# Substitutions in a nanobody against ribosomal protein bL21c

Target, large ribosomal subunit protein bL21c from Pelagomonadales: MKYAVIEIGGKQLLVEEGKYYATNRLPHKAGSSLSLQRILLCNDKGRRLVGHPYIENLESVEIKATVLEHFKDSKITVFKMKPKKKTRWTKGHRQAQTRIMIDKIETKPN

Starting nanobody (VHH): EVQLVESGGGLVQPGGSLRLSCAASGFTISSYYMAWFRQAPGKEREFVAESGDPGVIAYGASVVGRFTMSRDDSKNTVYLQMNSLRAEDTAVYYCAARTKDTPPDEPDYWGQGTLVTVSS

In silico complex, binder last:
């Protein structure tokens, strides 16, 4: 089983090879290839690498992703409690997001 | 004065490798998105690679798997390691810098370029 914990867009994600995930908007076009370098943990079929907090030897681990699309999240509206004032609800705010496919999670033997 | 100075270009055989460098002066690259672009004769400028968001390096589809970008903030320098070079990689390679708010295809600063020729 291939999985990793990465940090992207200021958030940590548990990702698996061959699955897709949403993250905060990245500036790259759909189809762009990404090398993800902030890796906290990687498990490649039982071989486990653990960072402190990040794996420093990036030659020992490779995580590649592809930008699939950019979209705005259809989540419930951002609610901000204004001090005792009226405007409790704003028109629905959607977070700009990017969907990425995790193409490869691989470790290299020492 | 802001300057980006590319170096390391030259003539190389197909399948060969080159490492480009881009030394920045007049600003500190640590807070900038640094990028490589290239332009072949008669073609539009093409995105090659960018390092800006922490822990993310993006590559253009034509170079993915062959080129590796890195940066060394302590030397104020970015690098492009080019492997498995092909004739279609022949171009002038440009280093570029932008702030987060600048569109990716319109960097704030450009270098003068370094010519890479891949030919037998």

The site comprises target residues Glu7 to Gly9, Leu26 to His28 and Gly31 to Arg38, a mix of strands and loops. The nanobody meets it mainly through CDR2, where Gly55, Ile57 and Tyr59 form backbone hydrogen bonds with the target's Gln37, Ser35 and Ser33, respectively.

All structures and binding effects here come from computation, not experiment. Each mutant is compared with the parent, the best design up to that point. Numbering is sequential along each chain rather than by an antibody scheme.

## R98Y

Arg98, in the nanobody's CDR3, only grazes target Pro27. Replacing it with tyrosine is predicted to impair binding. The mutant has no reliable pose, and so faint an original contact does not explain the loss.

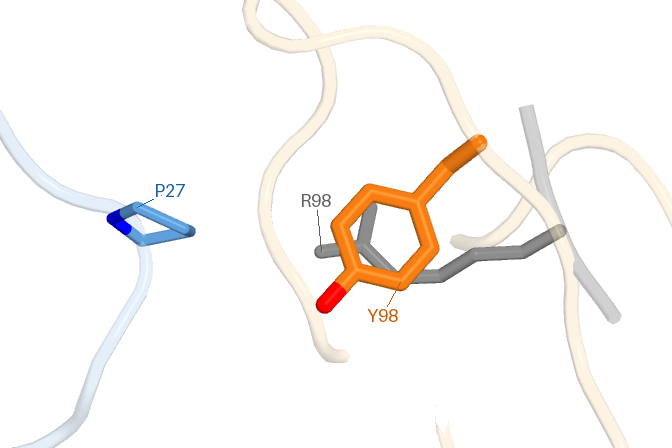
R98Y near Pro27, with the old side chain in gray, the new one in orange and target residues in blue. These views use one predicted model apiece and draw its polar contacts as dashes; the text follows the consensus of the predictions, so the two can differ.

## P104L

Pro104, also in CDR3, makes marginal contact with target Pro27. With leucine here, predicted affinity is much higher. Leu104 rests against Pro27, and the nanobody's framework residue Phe47 gains contact with target His28. The longer nonpolar side chain probably covers the proline ring more fully. This mutant becomes the parent.

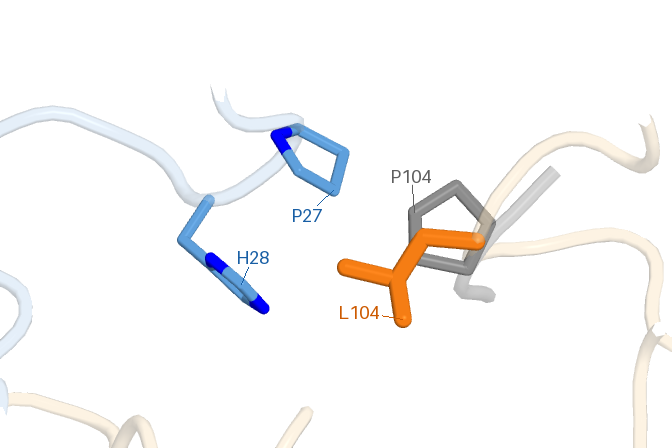
P104L with target Pro27 and His28.

## L104A

The parent's Leu104 lies against target Pro27. Shortening it to alanine is predicted to impair binding severely. Ala104 makes no lasting contact, apparently lacking the reach. Nearby, nanobody Phe47 leaves target His28, and Glu50 still touches that histidine but loses the hydrogen bond it makes in the parent.

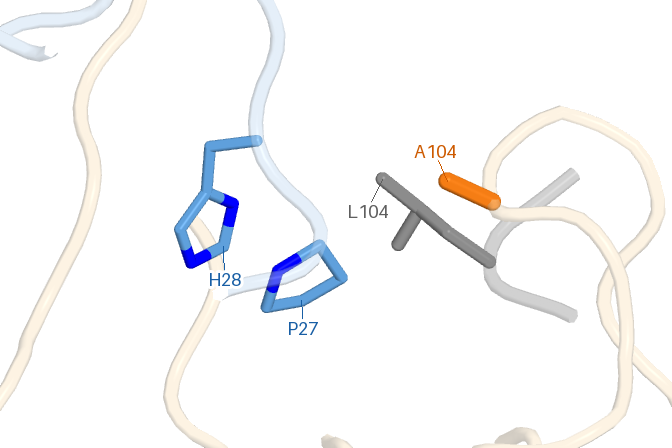
L104A with target Pro27 and His28.

## V56G

In the parent, CDR2 residue Val56 nestles against target Ile8, Leu34 and Leu36. Predicted affinity is far lower with glycine. No dependable pose emerges, plausibly because removing the side chain uncovers this hydrophobic patch and loosens the CDR2 backbone.

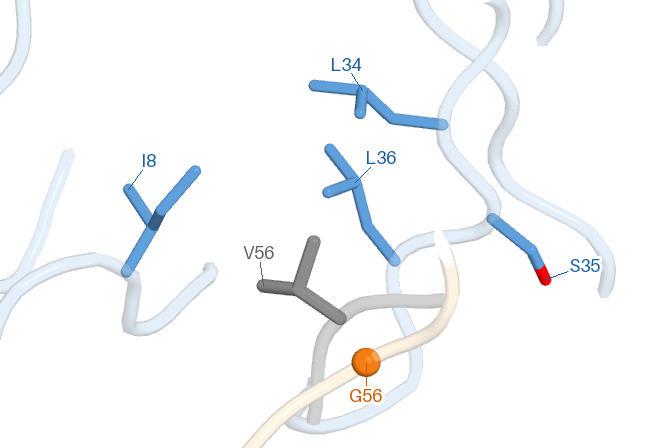
V56G laid onto the parent's pose, with target Ile8, Leu34, Ser35 and Leu36.

## G55R

Gly55 of CDR2 pairs with target Gln37 through a backbone hydrogen bond. Arginine here is predicted to impair binding greatly, and the mutant's placement is uncertain. The position may need glycine's small size or conformational freedom, and a positive charge near target Arg38 could add to the cost.

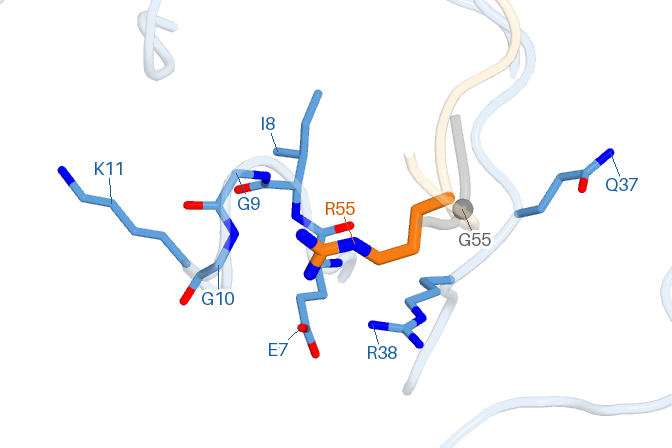
G55R laid onto the parent's pose, with target Glu7 to Lys11, Gln37 and Arg38.

## A58P

CDR2 residue Ala58 touches target His28. The proline mutant has much lower predicted affinity. Pro58 contacts target Ile8 and His28, with a backbone hydrogen bond to the latter, but the pose shifts. Nanobody Glu50 loses its hydrogen bond to His28, and framework Val64 parts from target Ser33. The rigid ring probably fits poorly between the strand-pairing residues on either side.

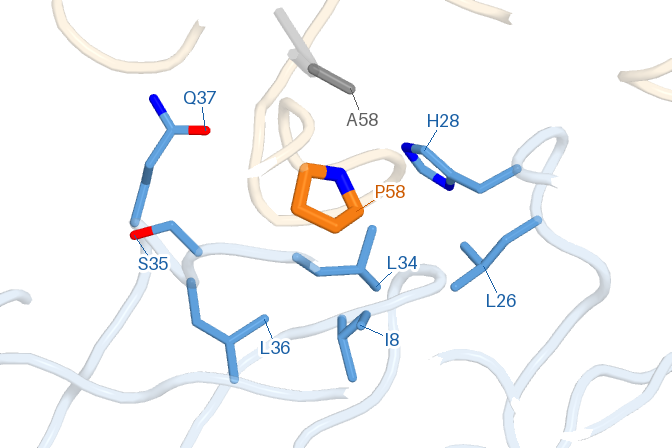
A58P with the parent laid onto the new pose, showing target Ile8, Leu26, His28 and Leu34 to Gln37.

## G55V

Valine replaces Gly55, the backbone partner of target Gln37. This substitution is predicted to impair binding sharply. Val55 keeps the hydrogen bond and adds contact with target Arg38, but the nanobody shifts, suggesting that a branched side chain cannot be accommodated in the original arrangement.

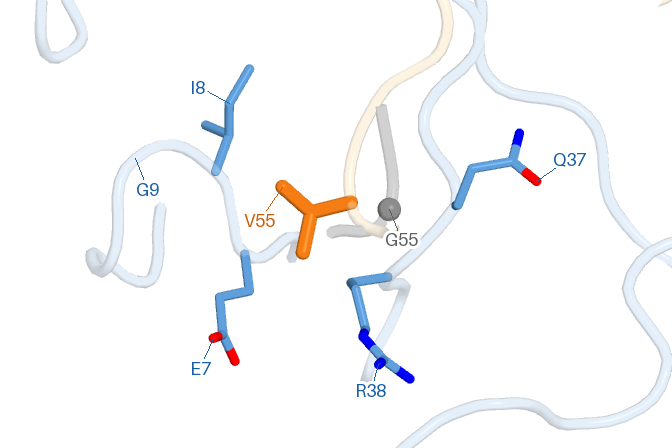
G55V with target Glu7 to Gly9, Gln37 and Arg38.

## P54Y

Pro54 of CDR2 leans on target Arg38. With tyrosine in its place, predicted affinity is far lower. The mutant lacks a trustworthy pose, perhaps because the aromatic ring is too bulky for the space beside the target's loops.

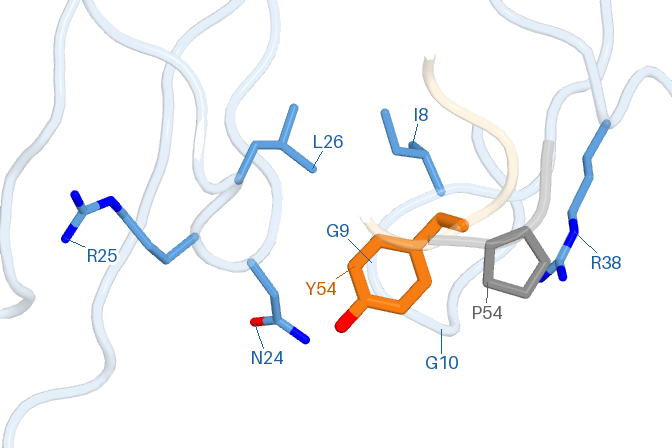
P54Y with target Ile8 to Gly10, Asn24 to Leu26 and Arg38.

## Y59D

Tyr59 of CDR2 hydrogen-bonds to target Ser33, backbone to backbone. Aspartate is predicted to impair binding heavily. No clear pose is found. A short, charged side chain may support the strand pairing less well than tyrosine, which readily adopts an extended backbone.

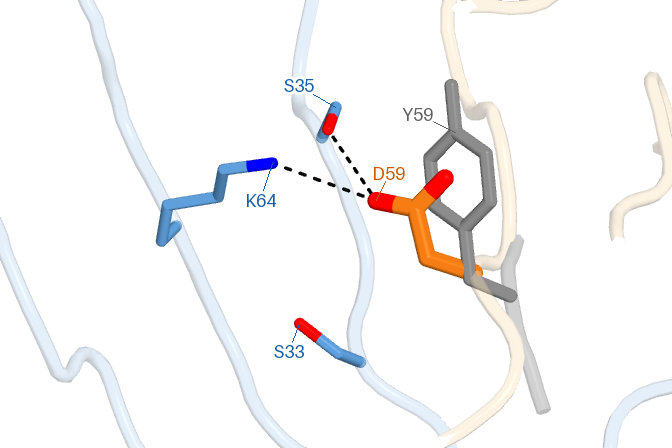
Y59D with target Ser33, Ser35 and Lys64.

## E50Y

The parent's Glu50, in CDR2, forms a hydrogen bond with target His28. Predicted affinity is much lower for the tyrosine mutant, which cannot be placed reliably. The ring probably crowds the histidine and cannot reproduce the carboxylate's bonding geometry.

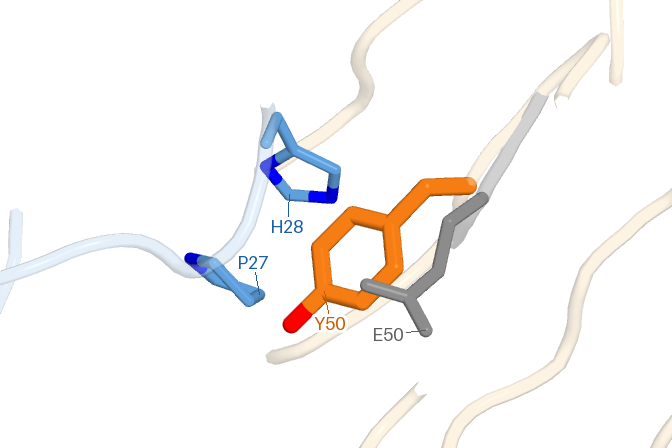
E50Y laid onto the parent's pose, with target Pro27 and His28.

## Y59A

Alanine replaces Tyr59, whose backbone pairs with target Ser33. The change is predicted to impair binding strongly, leaving the pose unresolved. Alanine could in principle make the same backbone bond, so the tyrosine side chain seems to matter, possibly by steadying the nanobody's own strand.

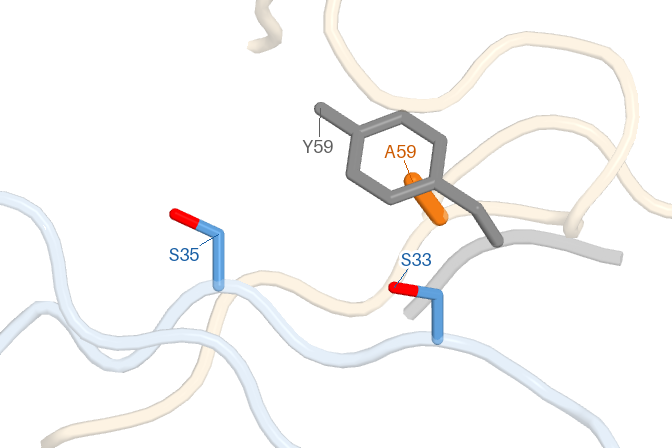
Y59A with target Ser33 and Ser35.

## I57S

Ile57 of CDR2 bonds to the backbone of target Ser35 and lays its side chain against Gln37. With serine, predicted affinity is far lower. No convincing pose remains. Serine gives up both the nonpolar surface and the β-branching that likely help hold the strands together.

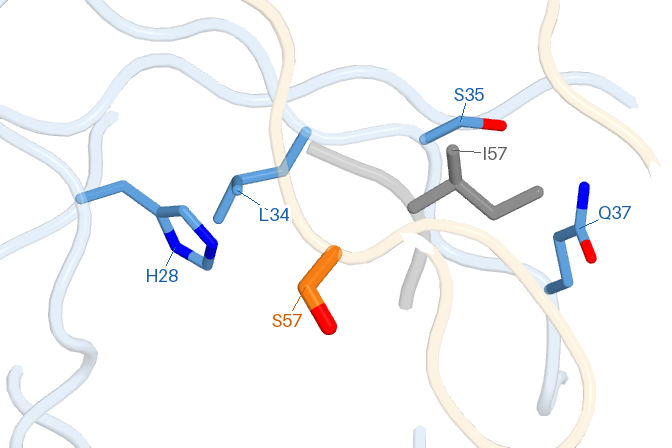
I57S laid onto the parent's pose, with target His28, Leu34, Ser35 and Gln37.

## G55I

Isoleucine takes the place of Gly55, which bonds to the backbone of target Gln37. It is predicted to impair binding greatly. Ile55 retains that bond and reaches target Ile8 and Arg38, but neighboring Val56 loses target Leu36. As with valine, the added bulk appears to disturb the fit more than its contacts help.

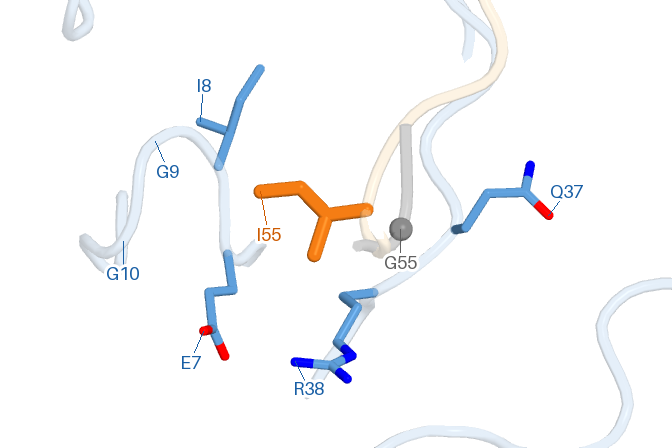
G55I with target Glu7 to Gly10, Gln37 and Arg38.

## L104M

Leu104, the parent's CDR3 contact with target Pro27, becomes methionine. Predicted affinity is much lower. Met104 still meets Pro27, and nanobody Tyr33, Glu50 and Asp53 gain packing against target Pro27, His28 and Leu26, respectively, while Phe47 loses His28. Leucine's branched, less flexible shape may matter as much as its hydrophobicity.

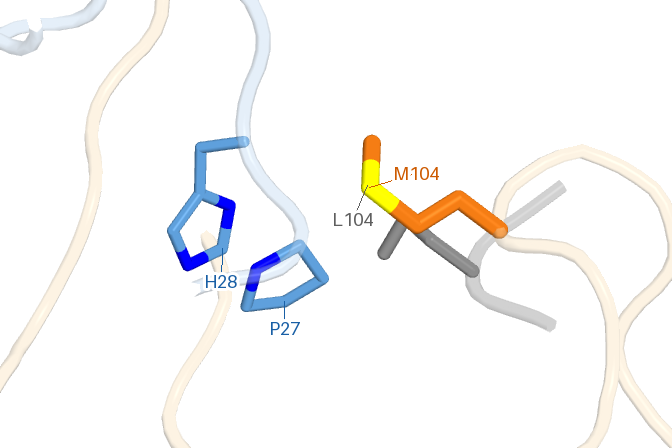
L104M with target Pro27 and His28.

## Y59W

Tryptophan is substituted for Tyr59, the backbone partner of target Ser33. This is predicted to impair binding, though less than aspartate or alanine. Trp59 keeps the backbone bond, touches target Ser33 and Leu34, and hydrogen-bonds to Ser35. However, the nanobody loses the Phe47 contact and Glu50 hydrogen bond with target His28, along with the Leu104 contact with Pro27. The larger ring seems to preserve the strand pairing at the expense of the loop contacts.

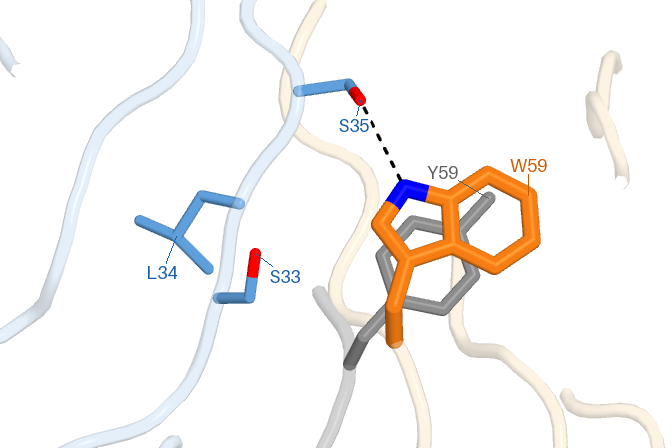
Y59W with target Ser33, Leu34 and Ser35.

## I57F

Ile57, which pairs with target Ser35 and touches Gln37, is changed to phenylalanine. The mutant's predicted affinity is far lower. Phe57 keeps both interactions, but nanobody Phe47 and Leu104 lose target His28 and Pro27, where Glu50 and Tyr33 gain packing instead. Together with the serine result, this suggests a need for isoleucine's compact, branched shape.

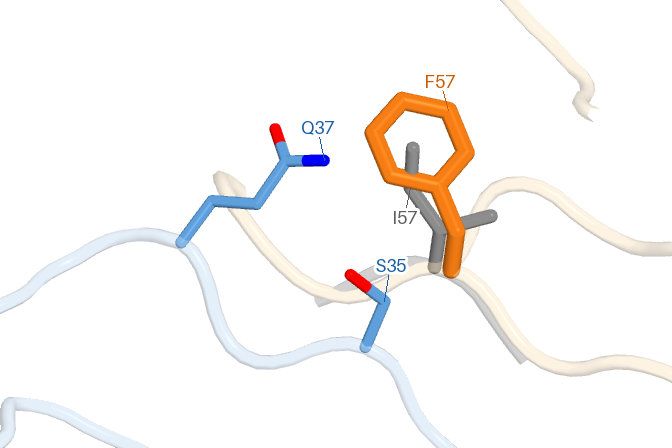
I57F with target Ser35 and Gln37.

## Y59Q

Glutamine replaces Tyr59 opposite target Ser33, its backbone partner. The substitution is predicted to impair binding severely, and the pose is indeterminate. A long, neutral polar chain apparently cannot stand in for an aromatic ring here.

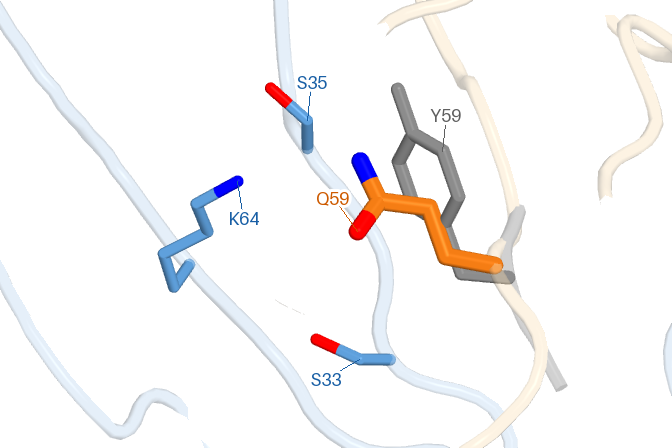
Y59Q with target Ser33, Ser35 and Lys64.

## E50S

Glu50, hydrogen-bonded to target His28 in the parent, becomes serine. Predicted affinity is much lower. Ser50 also bonds to His28, but nanobody Phe47 loses that residue while Tyr33 gains target Pro27. A hydrogen bond alone seems insufficient, and glutamate's length or charge probably contributes.

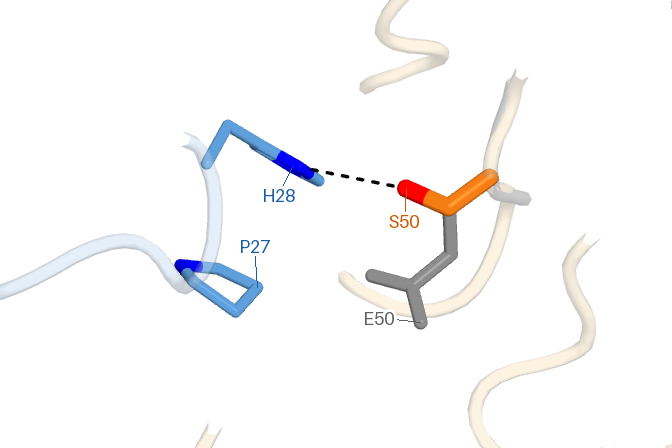
E50S with target Pro27 and His28.

## P54A

Pro54, which rests on target Arg38, is replaced by alanine. This is predicted to improve binding. Ala54 forms a backbone hydrogen bond with target Gly9, and neighboring Asp53 gains a salt bridge and a backbone hydrogen bond with Arg38, although Val56 loses target Leu36. Removing the proline ring frees a backbone NH and probably lets the loop settle closer without tyrosine's bulk. The substitution is retained.

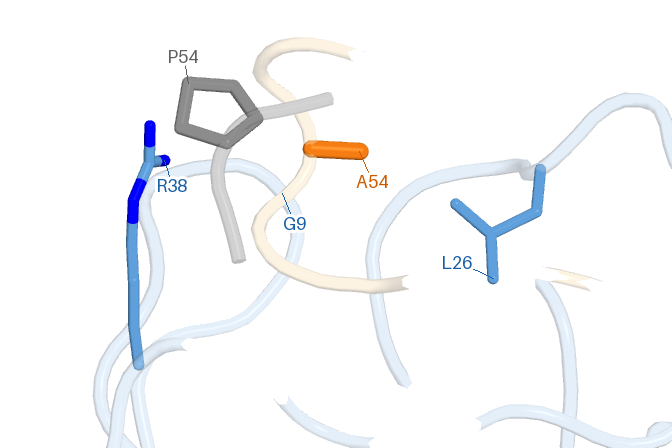
P54A with target Gly9, Leu26 and Arg38.

## The final design and what the target favors

The best design carries P104L and P54A. Its interface is modelled with confidence, and its predicted affinity is far higher than that of the starting nanobody.

Final sequence: EVQLVESGGGLVQPGGSLRLSCAASGFTISSYYMAWFRQAPGKEREFVAESGDAGVIAYGASVVGRFTMSRDDSKNTVYLQMNSLRAEDTAVYYCAARTKDTPLDEPDYWGQGTLVTVSS

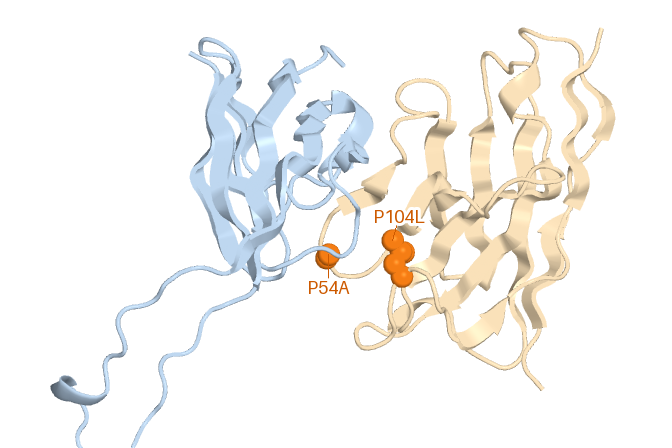
The final complex, with the target in pale blue, the nanobody in pale orange and the side chains that differ from the start as orange spheres.

The predictions favor a CDR2 strand paired with target Ser33, Ser35 and Gln37. Along that strand, they favor glycine at nanobody position 55, valine at 56 to cover target Ile8 and Leu34, branched isoleucine at 57, alanine rather than proline at 58, and tyrosine at 59. Just before it, a small residue with a free backbone NH suits position 54, beside an Asp53 that pairs with target Arg38.

At the target's Pro27 and His28, the predictions favor leucine at nanobody position 104, which touches both in the final design, with Phe47 against His28 and Glu50 hydrogen-bonded to it. They disfavor added bulk at 50, 54, 55 and 57, trimmed side chains at 50, 56, 57, 59 and 104, and tyrosine in place of Arg98. Extra contacts are a poor guide on their own, since several mutants gain them while disturbing this arrangement and have lower predicted affinity.